# Design review of a nanobody against a Carnobacterium helix-turn-helix regulator

The target was a helix-turn-helix transcriptional regulator from Carnobacterium.

Target sequence: MIESFAEKVERRLSDKGMTNYFLAKKLGISPSYLSEILNGKKLAIEQRVKIAEYLEFKLEIADVRKPLNVKGKEVAR

Starting nanobody, numbered sequentially rather than by an antibody scheme: QVQLQESGGGLVQAGGSLRLSCAASGYISGISSAGWYRQAPGKEREFVAAIISSGTAWSADSVKGRFTISRDNAKNTVYLQMNSLKPEDTAVYYCAAVLLSDPEKDYWGQGTQVTVSS

Predicted complex (target, then binder):
């Protein structure tokens, strides 16, 4: 089915033999912020673009749209 | 004190237009990226449009061709031009932004009501 942004990121990191920590360092952001992005807790629109460019995958509109619910969980739409 | 303030909402007839504004005030160095979301009664908040520093923008399929997001960096303001409004566009519209001075924090406005009558 459709891969989430986080699933795309994790797959590409695995393919390239990279850790989340290494990615955060390359992007110039904290590892905790990267974790929040991947868990859908942060908008991070600019960073999602940079991540997709660095990991060489196509960024889809579903990857930048993130409606927040009351509990802060990302809602698929 | 950084604050986002939405304005431009209101009551409009179907087929009409509105322009929403989202102004960032306080001591800031600029907006990195911004977006518009909306929430109708009894529904979850949904994505409307987003724009990044380069000017690249996205919009939801439901509003594509009718709504345009834009930005005025000199005024630290983001806009949503809404044309050909439909009753289903009725919702509270929220602005959200990431700021250059505080790039790991999301800022949200309080929301502005848009009501489209048939």
């Amino acid at each position: 089915m459709i891969e989430s942004f986080a699933e795309k990121v994790e797959r590409r990191l695995s393919d390239k033999g990279m850790t989340n920590y290494f990615l955060a360092k390359k992007l110039g952001i904290s590892p905790s912020y990267l974790s929040e992005i991947l868990n859908g807790k942060k908008l991070a629109i600019e960073q999602r673009v940079k991540i997709a460019e660095y990991l060489e995958f196509k960024l889809e509109i579903a990857d930048v749209r993130k409606p927040l619910n009351v509990k802060g969980k990302e809602v698929a739409r | 004190q950084v604050q986002l303030q939405e304005s431009g909402g209101g009551l409009v007839q179907a087929g009409g237009s509105l322009r929403l504004s989202c102004a960032a005030s306080g001591y800031i160095s600029g907006i990195s990226s911004a977006g518009w979301y909306r929430q109708a009664p009894g529904k979850e908040r949904e994505f409307v449009a987003a724009i990044i520093s380069s000017g690249t923008a996205w919009s939801a399929d439901s509003v594509k061709g009718r709504f345009t997001i834009s930005r005025d960096n000199a005024k630290n303001t983001v806009y949503l031009q809404m044309n050909s409004l439909k009753p289903e566009d009725t919702a509270v519209y929220y602005c959200a932004a990431v700021l250059l001075s505080d790039p790991e924090k999301d800022y949200w406005g309080q929301g502005t009501q848009v009501t489209v009558s048939s």

Every structure and effect described here was computed, and none rests on a binding measurement.

## S32N and K105E

The binder's Ser32 in CDR1 and Lys105 in CDR3 only grazed the target's Glu46 and Lys42, respectively. Predicted affinity rose with these mutations, and the variant became the running best. Asn32 packed against Glu46, and Glu105 formed a salt bridge with Lys42. Turning a like-charge pairing into an attraction was a plausible source of the gain, though Asn32 may have shared in it.

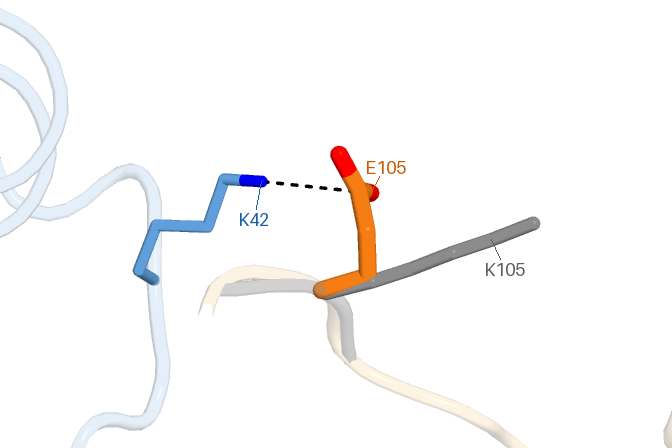
K105E beside target Lys42, with the old side chain in gray, the new one in orange and the target residue in blue. These views use one predicted model apiece and draw its polar contacts as dashes; the text follows the consensus of the predictions, so the two can differ.

## I52S and V98L

Ile52 in CDR2 lay against target Ile45, Glu46 and Val49, while Val98 in CDR3 brushed target Ala44. Predicted affinity fell sharply, and the variant was dropped. It had no reliable bound pose to inspect, but a small, polar serine probably could not cover the helical surface as isoleucine had.

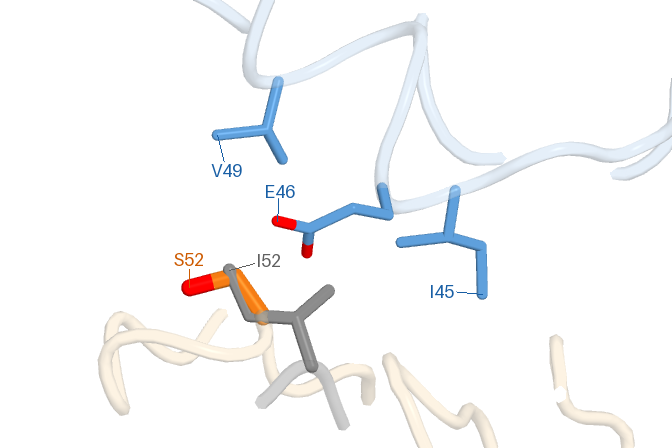
I52S with target Ile45, Glu46 and Val49.

## A96G and D106F

In CDR3, Ala96 had marginal contact with target Leu43, whereas Asp106 packed against target Lys42 and Leu43 and hydrogen-bonded to the Leu43 backbone. The pair was computed to be strongly unfavorable, and the binder could not be placed with confidence. Phenylalanine cannot make that side-chain hydrogen bond, and glycine may also have loosened the base of the loop.

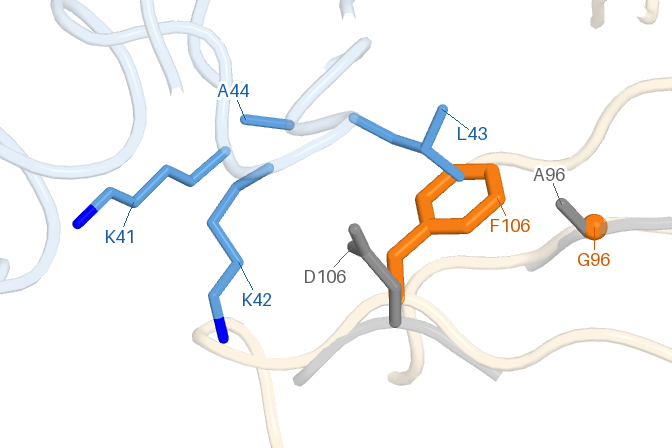
D106F and A96G laid onto the earlier design's pose, with target Lys41, Lys42, Leu43 and Ala44.

## A50M and I52K

Both CDR2 residues rested on target Ile45, and Ile52 also reached target Glu46 and Val49. The modelled interaction got much weaker, with no dependable pose. Despite the nearby glutamate, burying a lysine against hydrophobic side chains was probably costly. The methionine's effect could not be separated out.

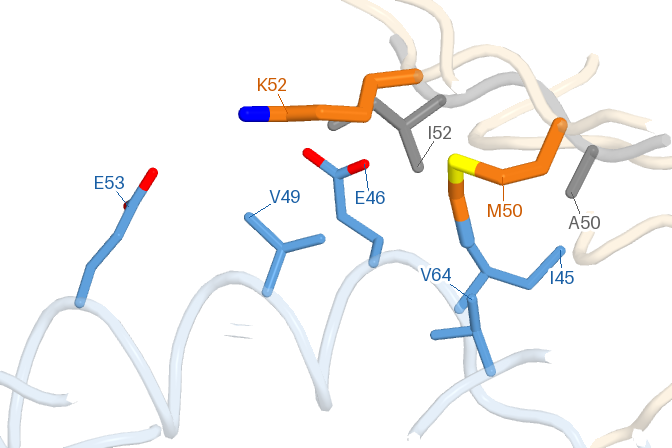
I52K and A50M with target Ile45, Glu46, Val49, Glu53 and Val64.

## N32K and P103M

The binder's Asn32 packed against target Glu46, and its Pro103, in CDR3, made a backbone hydrogen bond to target Tyr33. A large fall in predicted affinity followed their replacement. Both contacts survived, but Lys32 sat close to target Lys50. Charge repulsion, loss of proline's stiffening of the loop, or both could have been responsible.

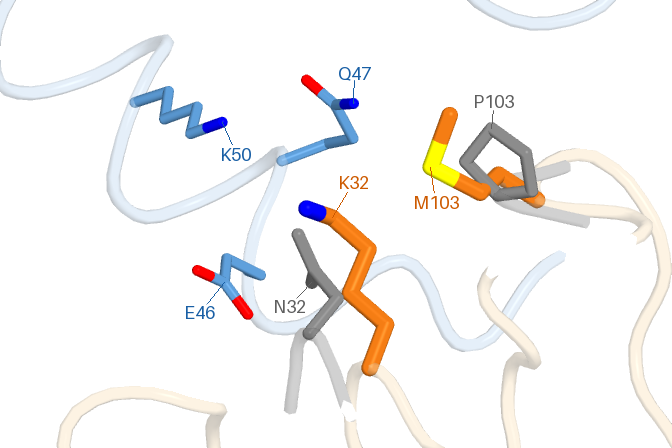
N32K and P103M, with target Glu46, Gln47 and Lys50.

## P103F and D106N

These mutations replaced the CDR3 proline bonded to target Tyr33 and the aspartate that held target Lys42 and Leu43. The modelled interaction weakened greatly. Phe103 kept the backbone bond and added packing against target Ile29 and Tyr33, while framework Phe47 gained contact with target Ile61. Asn106 kept the Leu43 bond and reached target Gly72, but left Lys42. The contacts did not readily explain so large a loss, although removing a negative charge beside Lys42 may have mattered.

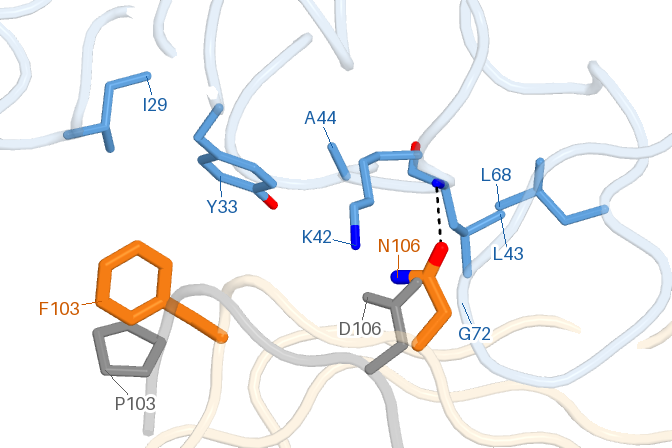
D106N and P103F with target residues including Ile29, Tyr33, Lys42, Leu43 and Gly72.

## A50Y and T56R

In CDR2, Ala50 touched target Ile45, and Thr56 had no consistent target contact. This variant was computed to be favorable and became the running best, retaining Asn32 and Glu105. Tyr50 packed against Ile45, while Arg56 only skimmed target Val49. Elsewhere in the binder, Trp58 gained packing against Ile45, Ser33 lost it, and Asn32 eased away from target Glu46. A fuller aromatic cover over Ile45 may have helped, but neither mutation was tested alone.

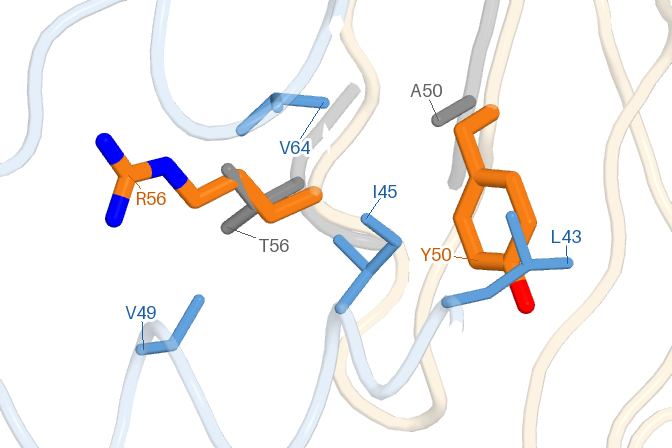
A50Y and T56R with target Leu43, Ile45, Val49 and Val64.

## P103W and E105Y

In the new running best, Pro103 touched target Tyr33 only lightly, and Glu105 kept its salt bridge to target Lys42. Mutating both lowered predicted affinity. Trp103 packed against target Ile29 and Tyr33 and made a backbone bond to the latter, and binder Asn32 returned to target Glu46. However, Tyr105 scarcely reached Lys42, and binder Glu104 lost its bond to the backbone of target Ser30. The extra packing apparently did not repay the lost polar contacts.

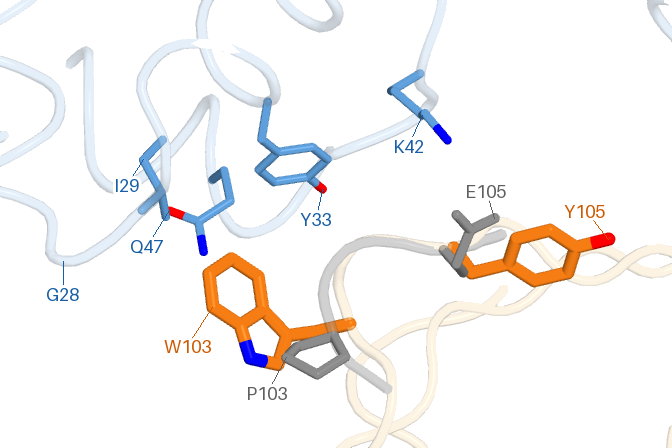
P103W and E105Y with target Gly28, Ile29, Tyr33, Lys42 and Gln47.

## N32S and Y50A

Two binder residues reverted to their starting identities: Asn32, by now in faint contact with target Glu46, and Tyr50, which lay on target Ile45. The modelled interaction got weaker. Ser32 and Ala50 kept the same partners, but binder Trp58 lost Ile45, and binder Phe47 traded target Val64 for Ile61. This suggested that Tyr50 helped arrange its aromatic neighbours, without excluding a role for Asn32.

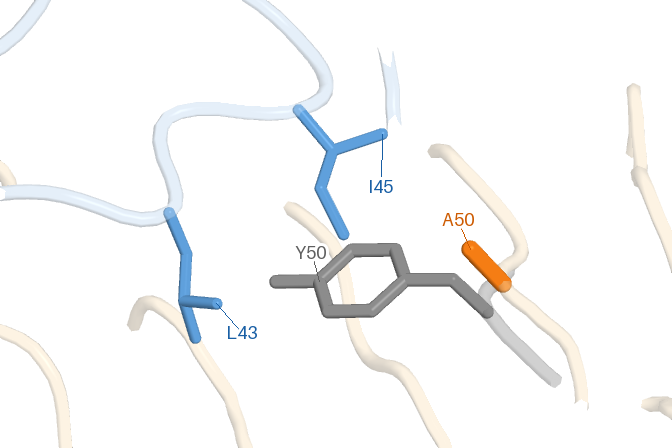
Y50A with target Leu43 and Ile45.

## N32I and D106P

The binder's Asn32 lay at the edge of target Glu46, and its Asp106 engaged target Lys42 and Leu43. Predicted affinity dropped steeply, and no trustworthy pose emerged. Proline offers neither aspartate's charge nor its hydrogen-bonding side chain and may have distorted CDR3. The contribution of Ile32 was unknown.

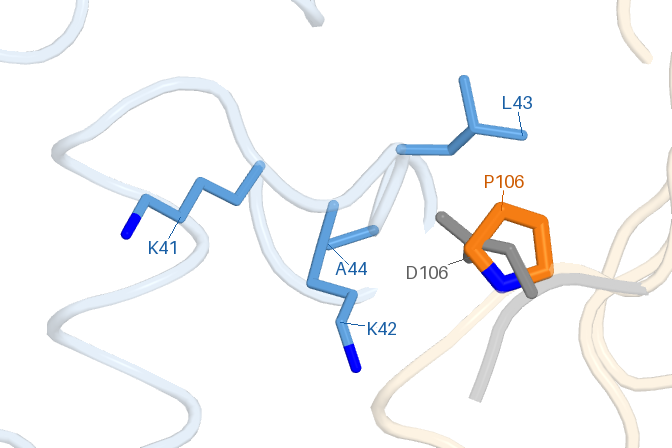
D106P laid onto the earlier design's pose, with target Lys41, Lys42, Leu43 and Ala44.

## S53K and A96I

Ser53 in CDR2 hydrogen-bonded to target Glu46 through both backbone and side chain, while binder Ala96 just reached target Leu43. The mutations were computed to be highly unfavorable. Ile96 packed against Leu43, but Lys53 lost both bonds and formed no salt bridge. The pose shifted, bringing binder Tyr37, Phe47 and Trp58 to target Val64, Ile61 and Leu59, respectively, and taking binder Asp106 off target Lys42. Glu46 seemed better served by a compact hydrogen-bond donor than by a long cation, though Ile96's bulk could also have driven the shift.

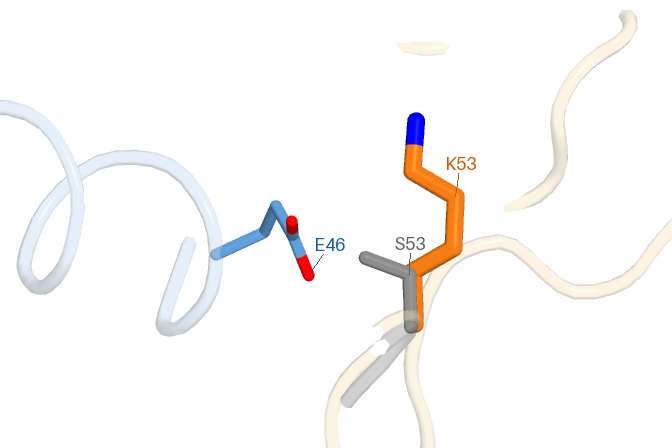
S53K with target Glu46.

## N32S and W58F

Binder Asn32 grazed target Glu46, and Trp58 in CDR2 spanned the target's hydrophobic Ile45, Val49, Ile61 and Val64. Predicted affinity fell. Ser32 and Phe58 retained the same partners, so the contacts gave no clear explanation. The smaller ring may have covered the patch less completely.

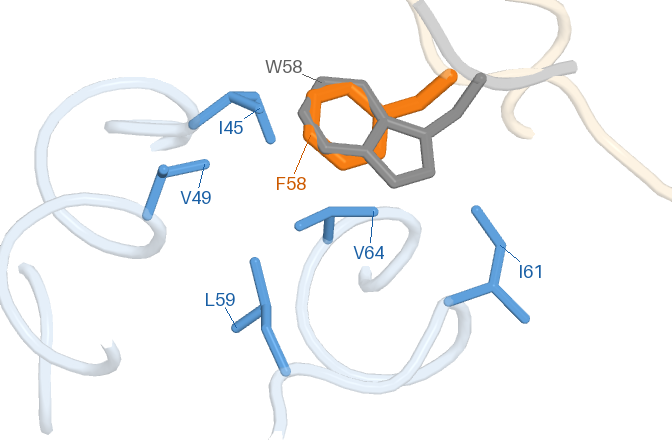
W58F with target Ile45, Val49, Leu59, Ile61 and Val64.

## I52V and W58Y

Binder Ile52 sat against target Ile45 and Glu46, next to the hydrophobic patch beneath binder Trp58. With both replaced, the modelled interaction became far weaker. Val52 kept only Glu46, and Tyr58 only target Val49. The binder moved, gaining a hydrogen bond from its Tyr37 to the target Val64 backbone, packing between its Phe47 and target Ile61, and a salt bridge from its Arg56 to target Glu53. These apparently could not offset the lost hydrophobic packing.

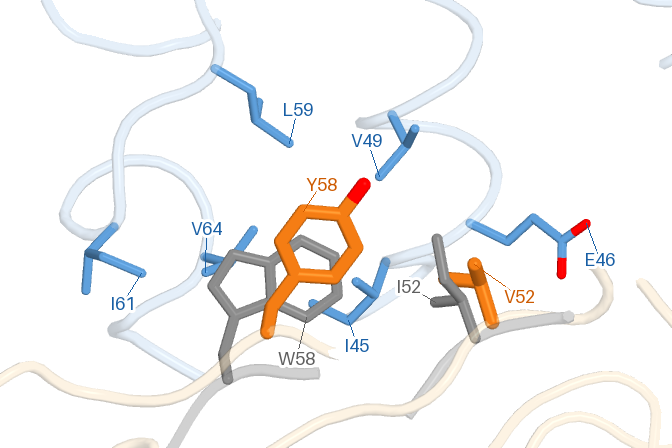
W58Y and I52V with target Ile45, Glu46, Val49, Leu59, Ile61 and Val64.

## P103V and D106S

In CDR3, Pro103 brushed target Tyr33, and Asp106 contacted target Lys42 and Leu43. This variant was computed to be very unfavorable. Val103 made a backbone bond to Tyr33, but Ser106 retained only packing against Leu43. In the shifted pose, binder Glu104 lost both bonds to target Ser30 and framework Trp108 left Leu43, although binder Asn32, Phe47 and Tyr50 gained packing. Asp106 may have anchored the surrounding loop, perhaps aided by the proline.

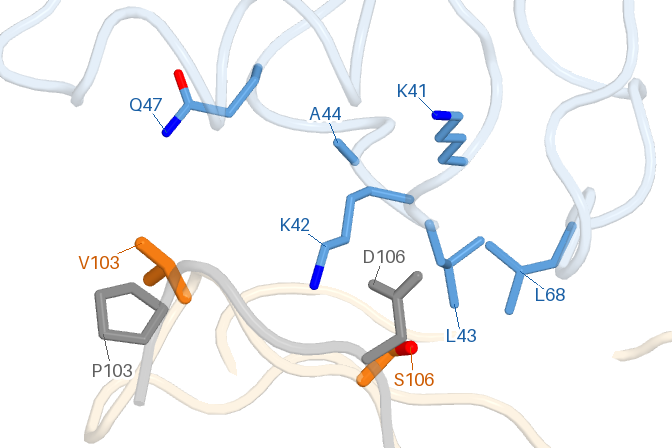
D106S and P103V with target Lys41, Lys42, Leu43, Ala44, Gln47 and Leu68.

## I52V and W58F

These mutations again altered binder Ile52, on target Ile45 and Glu46, and binder Trp58, on the hydrophobic patch. Predicted affinity fell. Both new residues kept their predecessors' partners and Phe58 added target Leu59, but binder Phe47 lost target Val64. The smaller side chains probably fitted less snugly. The loss was milder than with I52V and W58Y, which differed only at position 58, suggesting that tyrosine's hydroxyl suited this nonpolar surface poorly.

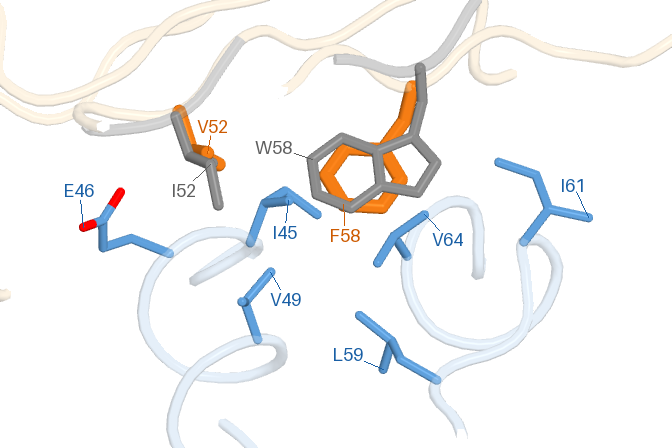
W58F and I52V with target Ile45, Glu46, Val49, Leu59, Ile61 and Val64.

## Y50F and E105D

Binder Tyr50 rested on target Ile45, and binder Glu105 paired with target Lys42. The modelled interaction weakened. Phe50 kept the packing and Asp105 the salt bridge, so the contacts left the loss unexplained. The tyrosine's hydroxyl or the glutamate's longer reach may have mattered.

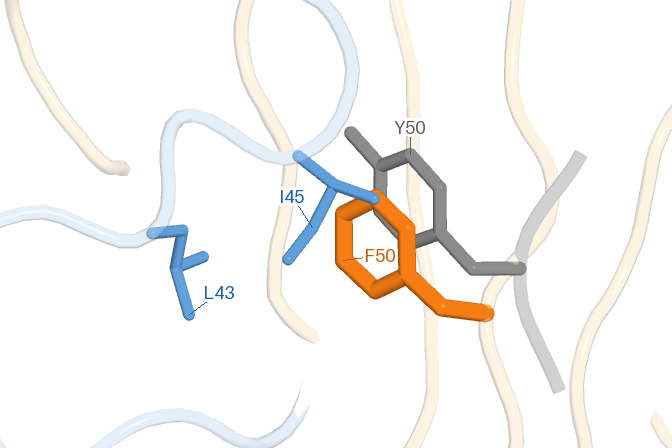
Y50F with target Leu43 and Ile45.

## The final design: S32N, A50Y, T56R and K105E

The best design overall was the variant that added A50Y and T56R to S32N and K105E. Its predicted affinity was far above that of the start, and its interface was modelled with confidence.

Final sequence: QVQLQESGGGLVQAGGSLRLSCAASGYISGINSAGWYRQAPGKEREFVAYIISSGRAWSADSVKGRFTISRDNAKNTVYLQMNSLKPEDTAVYYCAAVLLSDPEEDYWGQGTQVTVSS

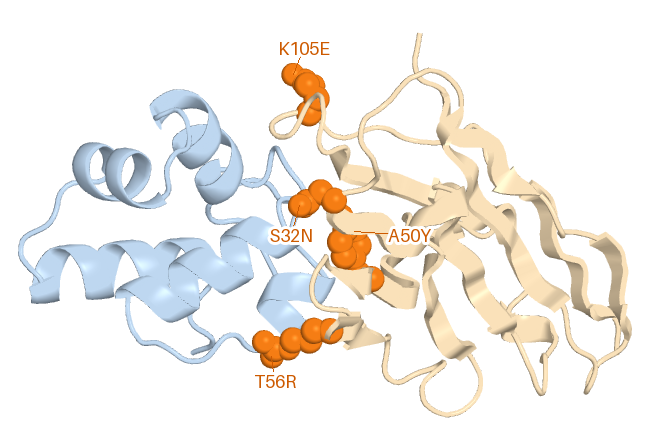
The whole final complex, with the target in pale blue, the binder in pale orange and side chains that differ from the start as orange spheres.

## What the predictions favored

Over the target's helical Ile45, Val49, Ile61 and Val64, the predictions favored bulky, largely hydrophobic binder residues: Tyr50, Ile52 and Trp58, with framework Phe47 alongside. A small hydrogen-bond donor, binder Ser53, suited target Glu46.

Against the target's loops, they favored an acidic CDR3. Its Glu104 bonded to target Ser30 and Lys42 and packed against target Tyr33, its Glu105 paired with Lys42, and its Asp106 held the backbone of target Leu43, a residue also covered by framework Trp108. Binder Asn32 and Arg56 were carried forward with little final contact, and their individual value remained uncertain.

The predictions argued against shrinking or charging binder position 52, shrinking 58, placing lysine at 32 or 53, and replacing Asp106. No variant that replaced Pro103 was favorable, even when it added aromatic packing. Because mutations came in pairs, these warnings were best supported at 52, 58 and 106, where direct interface contacts coincided with repeated losses in predicted affinity.